# Design review: a minibinder against the bS18 alanine N-acetyltransferase

A tryptophan on a target helix lay in the middle of the site, flanked by a proline, an alanine and several polar side chains, with another tryptophan nearby. The target was the [ribosomal protein bS18]-alanine N-acetyltransferase from Actinomycetes, and the starting design was a 78-residue minibinder that met it with its first strand and a helix.

Target sequence: MRLGRFRWWHVDDVLPIEADLFGAERWSPAMFWNELANGHFYLVATPADGDAVIGYAGLAVAAPDEAWVQNIAVARDAQRRGVGRALLEALLAEAARRGVRSTLLEVAADNGPAQRLYATYGFEPIGVRRGYYQPSNTDALVMRRDQD

Starting binder: DEELDLGKDGVLIFVVDDKYFAFANYDPKYAKLYSYTREDGKDKLTLLKKLPNKGKNPDDSFDAHYEEVKKVVKEALK

Co-folded model of the target and the binder:
């Protein structure tokens, strides 16, 4: 598996993954193309033996000392092979390189596996946003990791 | 050359290979796709294509015409 910067030509590979994982809450083509113009740190993961996108993630630096993990998404047939972990580690390395003091994310309150993964990287819960994910009406847990 | 307020609602900004594009739906009939360059400290917009307006915001028209937008953008990069 290889990590690289998310480019406009990756959007078409990402759209089916987005639709499969997020359904009605998926980002549209316009949203991806516009997001790439924002200058955030976005990555794609590709298999070692091909060029098809199998995962993507982004880091948005909102202030000199604060960053947000944007989408971390892995294609269903590529899950549980360390792709999500590799993406997260790369985002945290970029946050450290930029000197941010805090990295934050939102995760579904009923997603125990993702929450446990984030906890192993030092994320701790700091709040709940009730009904954050719609139409499922699922709460979001806000987690924060402080950089030493 | 047309003048657009790139910070206004009704304009979708995107970047391809360091080239800026704007997709605007101010005209009730047409969403308009532009390339954007800065020349001598001035912004310059070049109209690339007019496409039938498909909604209230530029995202709606962008998504409705996605394949044509990609084609026009690819041609502009040559």
């Amino acid at each position: 598996m290889r990590l690289g910067r998310f480019r406009w030509w990756h959007v078409d590979d990402v759209l089916p993954i987005e639709a499969d994982l997020f359904g009605a809450e998926r980002w549209s083509p316009a949203m991806f193309w516009n997001e790439l113009a924002n200058g955030h740190f976005y990555l794609v993961a590709t298999p070692a033996d091909g060029d098809a996108v199998i995962g993507y993630a982004g880091l948005a630096v909102a202030a000199p000392d604060e960053a947000w993990v944007q989408n971390i998404a892995v294609a269903r047939d590529a899950q549980r092979r360390g792709v999500g972990r590799a993406l997260l580690e790369a985002l945290l390395a970029e946050a450290a390189r930029r000197g941010v003091r805090s990295t934050l994310l939102e995760v579904a309150a009923d997603n125990g596996p993702a929450q446990r993964l984030y906890a192993t990287y030092g994320f701790e819960p700091i709040g709940v946003r009730r009904g954050y994910y719609q139409p499922s009406n699922t709460d979001a847990l806000v987690m924060r990791r402080d950089q030493d | 050359d047309e003048e657009l307020d790139l910070g206004k609602d009704g304009v979708l900004i995107f970047v391809v290979d360091d080239k800026y594009f704007a997709f605007a739906n101010y005209d009730p009939k047409y969403a308009k796709l532009y390339s954007y360059t800065r020349e001598d400290g001035k912004d310059k917009l070049t109209l690339l294509k007019k496409l039938p307006n498909k909604g209230k915001n530029p995202d709606d028209s962008f998504d409705a015409h996605y394949e044509e937008v990609k084609k026009v953008v690819k041609e502009a990069l040559k």

Every structure and every effect on binding described here was computed, not measured. Each variant was built from the best design so far, the incumbent, and compared with it. All swaps were in the binder.

## 1. Position 6

When introduced into this binder, phenylalanine in place of Leu6 had essentially no effect on predicted binding. Neither side chain kept steady contact with the target from this loop, and the starting design remained the incumbent.

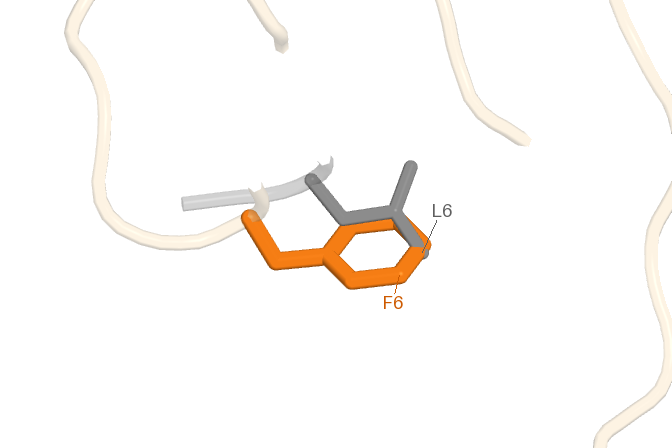
Phenylalanine (orange) in place of Leu6 (gray), with no target residue, blue in these close-ups, near enough to draw. Each close-up shows one of several predicted models, with close polar atoms joined by dashes; the description keeps to bonds found in a majority of the models.

## 2. Position 62

Isoleucine in place of Phe62 was expected to weaken binding greatly. From the binder's helix, the phenylalanine had rested against the target's Pro29, Ala30 and Trp33, whereas the variant could not be placed reliably. A short, branched side chain probably could not cover that nonpolar patch, and Phe62 stayed.

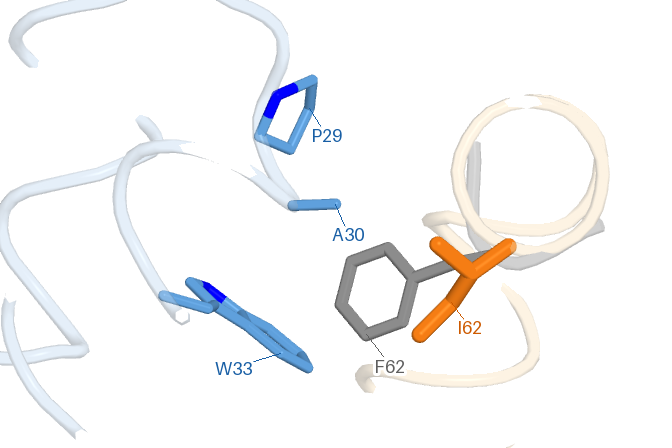
Isoleucine in place of Phe62, beside target Pro29, Ala30 and Trp33.

## 3. Position 62

Leucine in place of Phe62 sharply weakened predicted binding, leaving no trustworthy model of the complex, and was dropped. Leucine suits a helix better than isoleucine does, so the shared loss pointed to the missing aromatic ring, whose broad face fits well against proline and tryptophan.

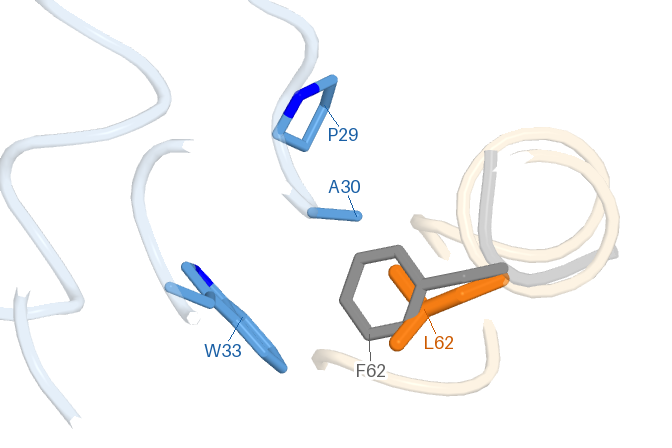
Leucine in place of Phe62, beside target Pro29, Ala30 and Trp33.

## 4. Position 63

Leucine in place of Asp63 left the design a far weaker predicted binder. This helix aspartate had hydrogen-bonded to the target's Ser28 and the backbone of Ala30, where a target helix begins. A carboxylate suits the exposed amides at the start of a helix, and leucine's inability to accept such bonds may explain why the variant's placement was uncertain. Asp63 stayed.

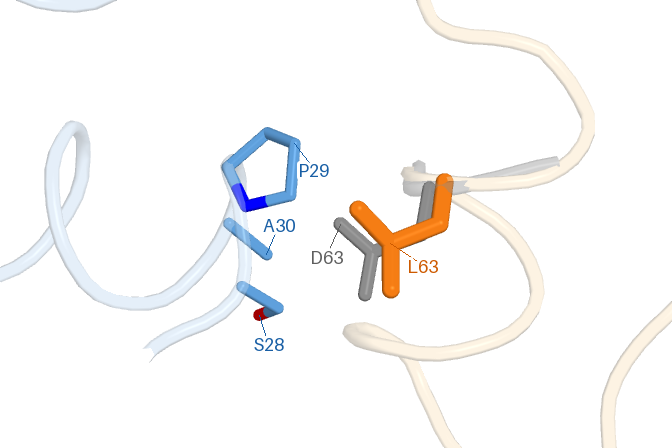
Leucine in place of Asp63, overlaid on the incumbent's pose near target Ser28, Pro29 and Ala30.

## 5. Positions 14, 63 and 66

With histidine in place of Phe14, leucine in place of Asp63 and phenylalanine in place of Tyr66, modelled binding became much looser. Phe14 had leaned on target Trp33 from the strand, and Tyr66 had hydrogen-bonded to target Asp12 and Trp33 from the helix. Phenylalanine lacks the hydroxyl for those bonds. The variant gave no dependable complex and was discarded, but the Asp63 swap had been very costly alone, so the other swaps could not be judged.

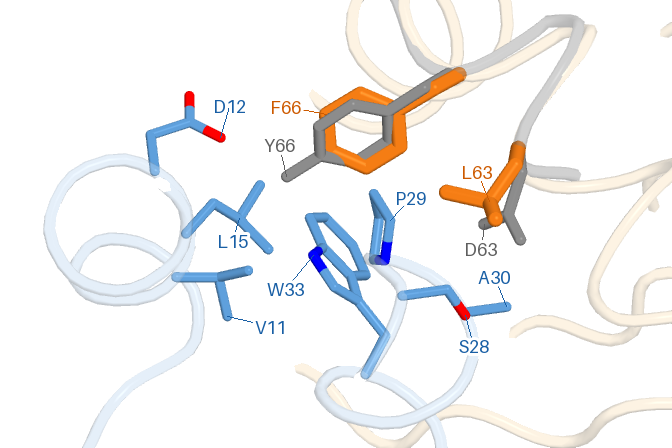
Phenylalanine in place of Tyr66 and leucine in place of Asp63, overlaid on the incumbent's pose near target Asp12, Ser28, Ala30 and Trp33.

## 6. Position 59

Once introduced, asparagine in place of Asp59 improved predicted binding, and this variant became the incumbent. Both side chains lay against target Ala30 from the binder's helix, so the contacts did not explain the gain. Removing a negative charge one turn from the binder's Asp63 may have helped.

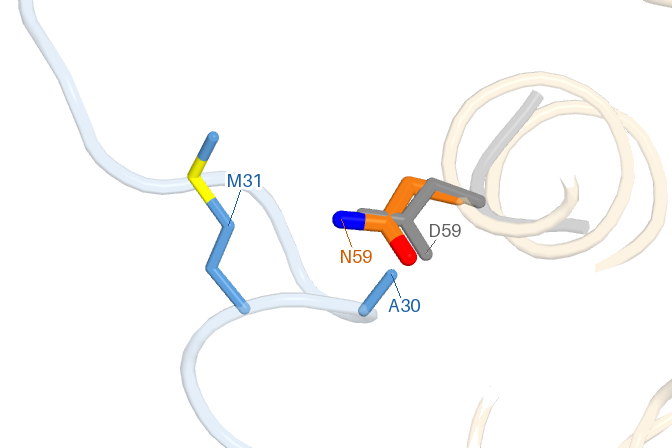
Asparagine in place of Asp59, beside target Ala30 and Met31.

## 7. Positions 13, 15 and 63

Tryptophan in place of Ile13, with tyrosine in place of both Val15 and Asp63, was expected to weaken binding severely. The backbone of Ile13 had hydrogen-bonded to target Asn34, and Val15 had touched target Ala37. The variant had no settled position and was set aside. Losing the aspartate's hydrogen bonds was a plausible cause, though added bulk on the strand could have contributed.

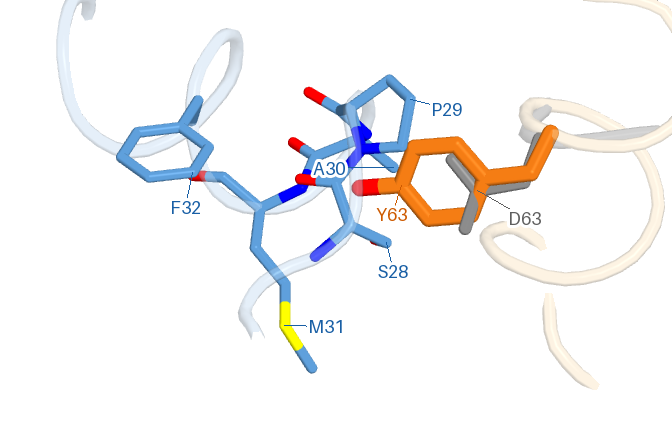
Tyrosine in place of Asp63, overlaid on the incumbent's pose near target Ser28 through Phe32.

## 8. Position 63

Arginine in place of Asp63 greatly weakened computed binding, and the incumbent stood. No reliable arrangement emerged. Arginine is polar, but it is long, positive and a hydrogen-bond donor, which suggested that the target's Ser28 and Ala30 called for a compact acceptor.

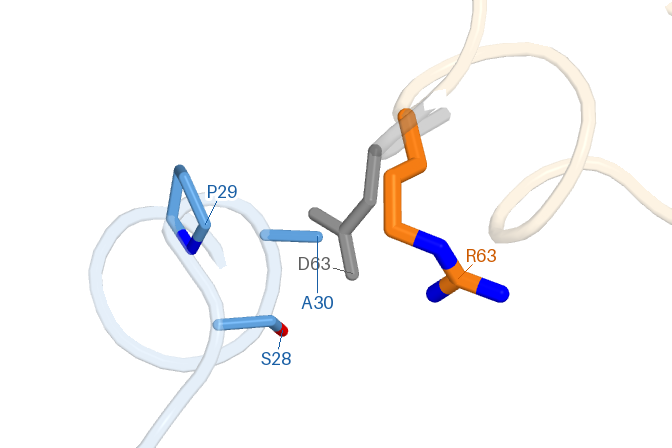
Arginine in place of Asp63, beside target Ser28, Pro29 and Ala30.

## 9. Position 12

Methionine in place of Leu12 left the design about an equally good predicted binder. Leucine had sat against target Ala30 and Asn34 from the first strand, and the flexible methionine kept those contacts while also reaching Trp33. The extra reach brought no evident benefit, so Leu12 stayed.

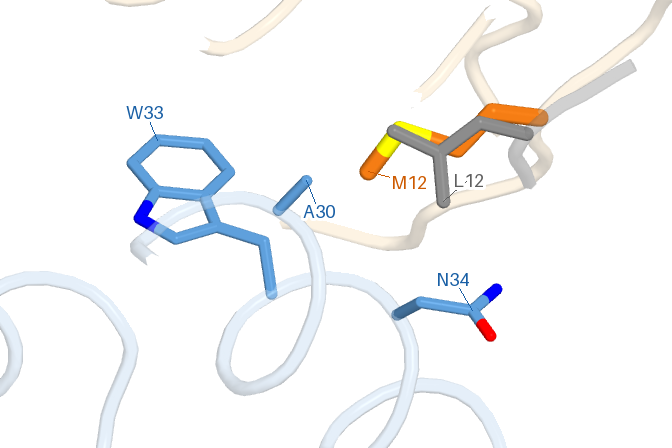
Methionine in place of Leu12, beside target Ala30, Trp33 and Asn34.

## 10. Position 17

With serine in place of Asp17, the prediction was much looser binding. This loop aspartate had both hydrogen-bonded to target Trp8 and rested against it, while the variant's placement was doubtful. Serine can form hydrogen bonds too, but perhaps lacked the reach or charge needed here. Asp17 was retained.

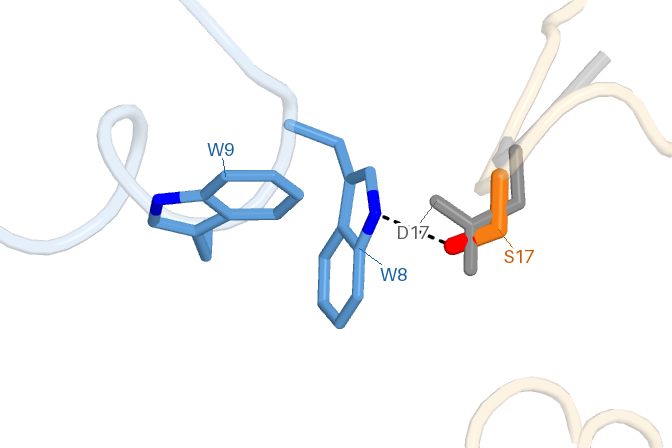
Serine in place of Asp17, beside target Trp8 and Trp9.

## 11. Positions 15, 63 and 66

Introduced together, methionine in place of Val15, threonine in place of Asp63 and serine in place of Tyr66 badly impaired predicted binding. No convincing complex resulted, and none of the swaps was kept. Serine was presumably too small to cover target Leu15, Pro29 and Trp33 as tyrosine had, and threonine lacked the carboxylate that faced Ser28, but their shares of the loss could not be separated.

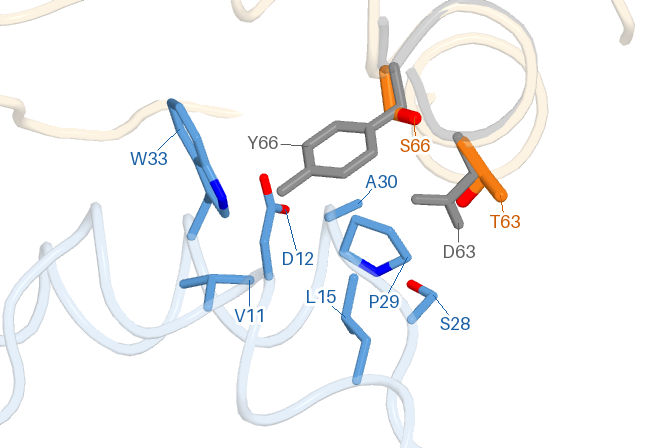
Serine in place of Tyr66 and threonine in place of Asp63, overlaid on the incumbent's pose near target Asp12, Leu15, Ser28, Pro29 and Trp33.

## 12. Position 12

Phenylalanine in place of Leu12 was expected to weaken binding and was not adopted. The variant could not be positioned with any certainty. Since methionine had been tolerated, the space beside target Ala30 and Asn34 seemed to accept a flexible chain more readily than a rigid ring.

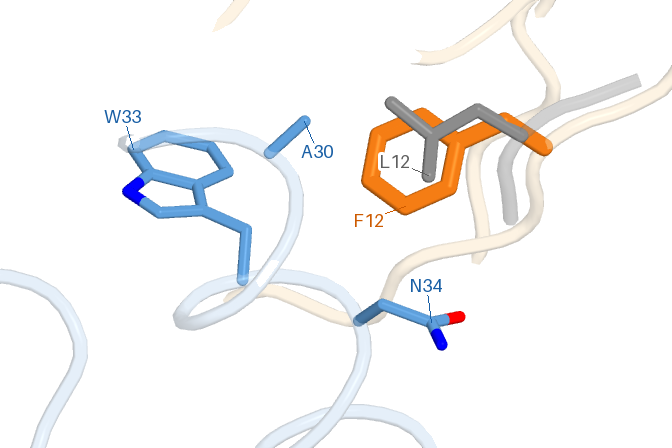
Phenylalanine in place of Leu12, beside target Ala30, Trp33 and Asn34.

## 13. Position 15

Phenylalanine in place of Val15 weakened modelled binding, so valine stayed. Valine had fitted against target Ala37, whereas the variant's fit was unresolved. The larger ring may have crowded the strand away from the target helix.

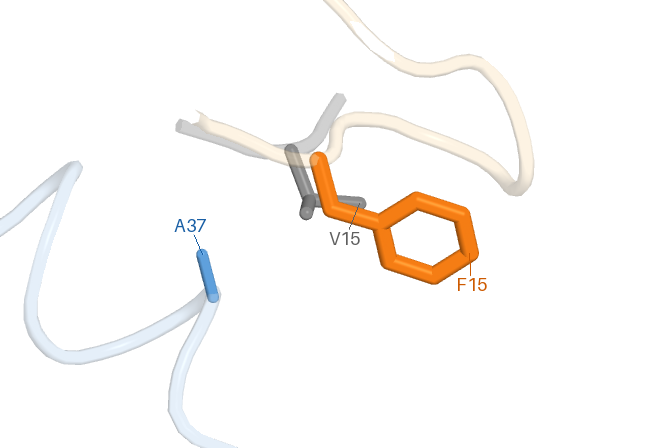
Phenylalanine in place of Val15, beside target Ala37.

## 14. Position 16

Alanine in place of Val16 left the design a far stronger predicted binder, and it became the incumbent, carrying Asn59 along. Valine had contacted target Trp8 and Trp33 from the strand. Alanine touched only Trp8, and the binder's Lys70 also lost contact with Trp33. These losses did not themselves explain the gain, but a smaller side chain may have eased crowding between the tryptophans.

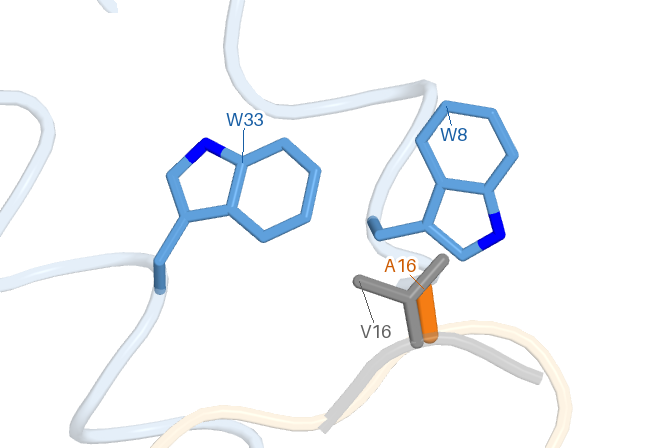
Alanine in place of Val16, beside target Trp8 and Trp33.

## 15. Positions 12, 16 and 77

With alanine in place of Leu12, glycine in place of Ala16 and tyrosine in place of Leu77, computed binding was much looser, and the incumbent held. Ala12 only grazed target Asn34 and Ala37, and Gly16 had no lasting target contact. On the helix, Tyr77 lay against target Trp8 as leucine had.

The hydrogen bonds from Ile13 to target Asn34 and from Asp17 to target Trp8 disappeared. New contacts, including a salt bridge from Asp17 to target Arg7 and a hydrogen bond from Asn59 to target Asn34, did not compensate. Trimming the strand's side chains may have let it slip, though no swap was tested alone.

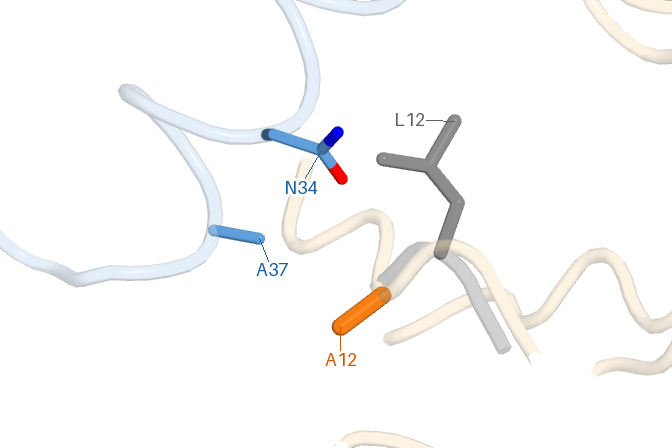
Alanine in place of Leu12, with the incumbent overlaid on the variant's pose near target Asn34 and Ala37.

## 16. Positions 10, 20 and 26

When introduced together, aspartate in place of Gly10 and lysine in place of both Tyr20 and Tyr26 improved predicted binding, and all three passed into the incumbent. Positions 10 and 26 lay in loops and position 20 on the second strand. None touched the target consistently before or after, so the contacts offered no explanation and no single swap could be credited.

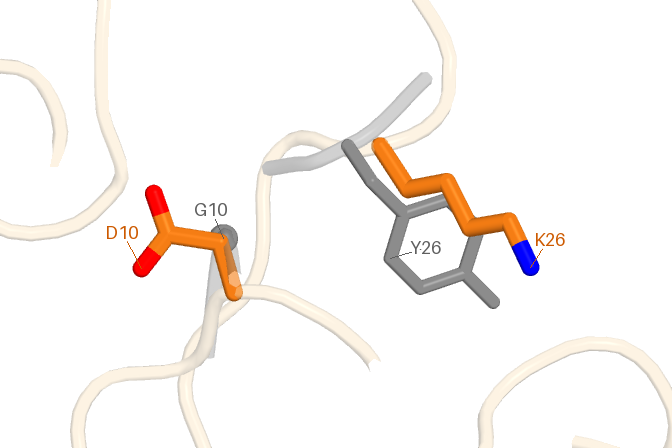
Aspartate in place of Gly10 and lysine in place of Tyr26, with no target residue near enough to draw.

## 17. Positions 12, 32 and 35

Aspartate in place of Leu12, tyrosine in place of Lys32 and leucine in place of Ser35 were expected to weaken binding greatly and were dropped. Asp12 lost leucine's contact with target Ala30 and merely brushed Asn34, which traded its hydrogen bond to the binder's Ile13 backbone for one to Asn59. Positions 32 and 35, on the third strand, stayed clear of the target. A short, charged residue at position 12 was therefore the likeliest cause, though unproven.

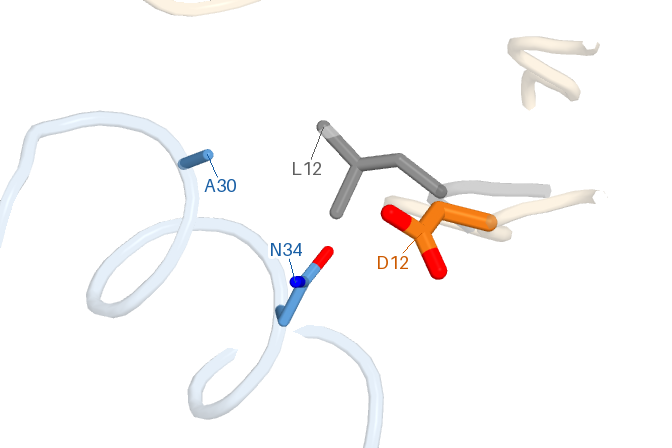
Aspartate in place of Leu12, beside target Ala30 and Asn34.

## 18. Position 13

Leucine in place of Ile13 left predicted binding about unchanged, and isoleucine stayed. The hydrogen bond to target Asn34 persisted, presumably because it came from the binder's backbone and a similar side chain did not disturb it.

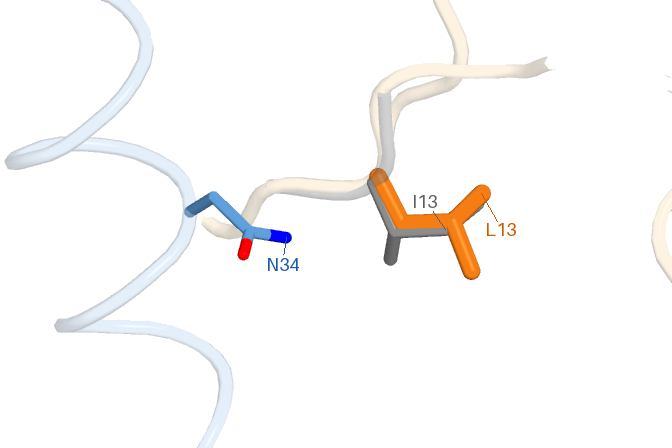
Leucine in place of Ile13, beside target Asn34.

## 19. Positions 13, 33 and 66

Phenylalanine in place of Ile13, isoleucine in place of Leu33 and alanine in place of Tyr66 left a far weaker predicted binder, which was not kept. Phe13 preserved the backbone bond to target Asn34, and binder position 33, on the third strand, remained outside the interface. Ala66 still touched target Pro29, but gave up tyrosine's hydrogen bonds to Asp12 and Trp33 and its packing against those residues and Leu15.

Elsewhere, the binder's Glu67 came close to the like-charged target Asp12, Val73 gained contact with target Trp8 as Lys74 lost it, and Asp17 formed a salt bridge with target Arg7. Removing the tyrosine seemed the main cause, although that swap was not isolated.

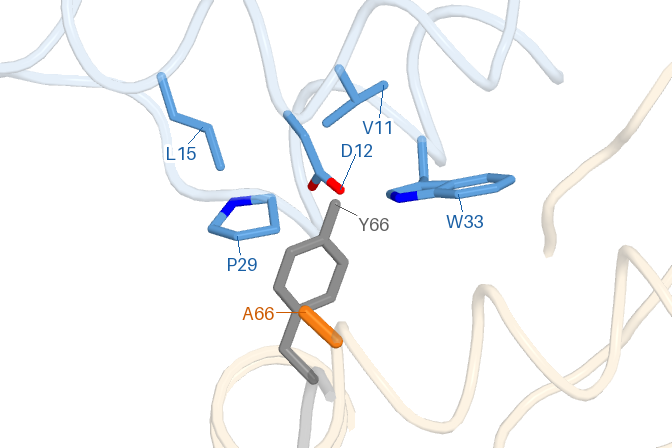
Alanine in place of Tyr66, beside target Asp12, Leu15, Pro29 and Trp33.

## The resulting design

The best design was variant 16, predicted to bind far better than the start and modelled with a confident interface. It carried Asp10, Ala16, Lys20, Lys26 and Asn59.

Final binder: DEELDLGKDDVLIFVADDKKFAFANKDPKYAKLYSYTREDGKDKLTLLKKLPNKGKNPNDSFDAHYEEVKKVVKEALK

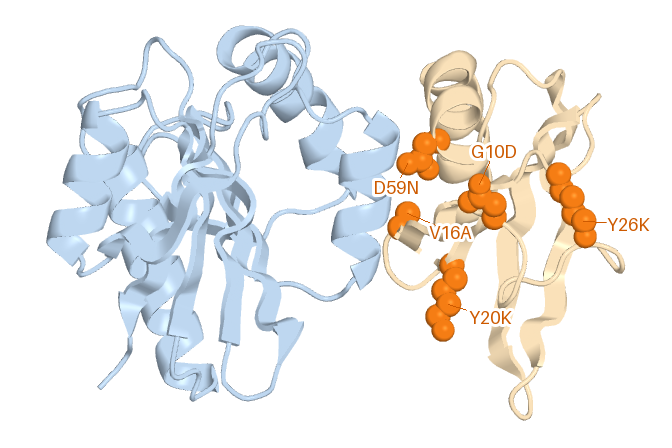
The final complex, with the target pale blue, the binder pale orange and side chains that differed from the start as orange spheres.

## What the target wanted

On the binder's helix, the predictions favored an aromatic ring at position 62 against target Pro29, Ala30 and Trp33, and aspartate at 63 for target Ser28 and the Ala30 backbone. They preferred neutral asparagine to aspartate at 59. Tyrosine at 66 linked target Asp12 and Trp33 and appeared important, though it was only ever changed alongside other residues. Lys70 paired with target Asp12 but was never varied.

Along the first strand and the adjoining loop, they favored modest side chains: leucine or methionine at 12, valine at 15, alanine at 16 and a hydrogen-bonding aspartate at 17 beside target Trp8. Position 13 engaged target Asn34 through its backbone and accepted isoleucine or leucine, while Phe14 lay against target Trp33.

The predictions argued against aliphatic replacements at 62, loss of the carboxylate at 17 or 63, and phenylalanine at 12 or 15. Less certainly, since the evidence came from combined swaps, they also disfavored alanine or aspartate at 12, glycine at 16 and small residues at 66.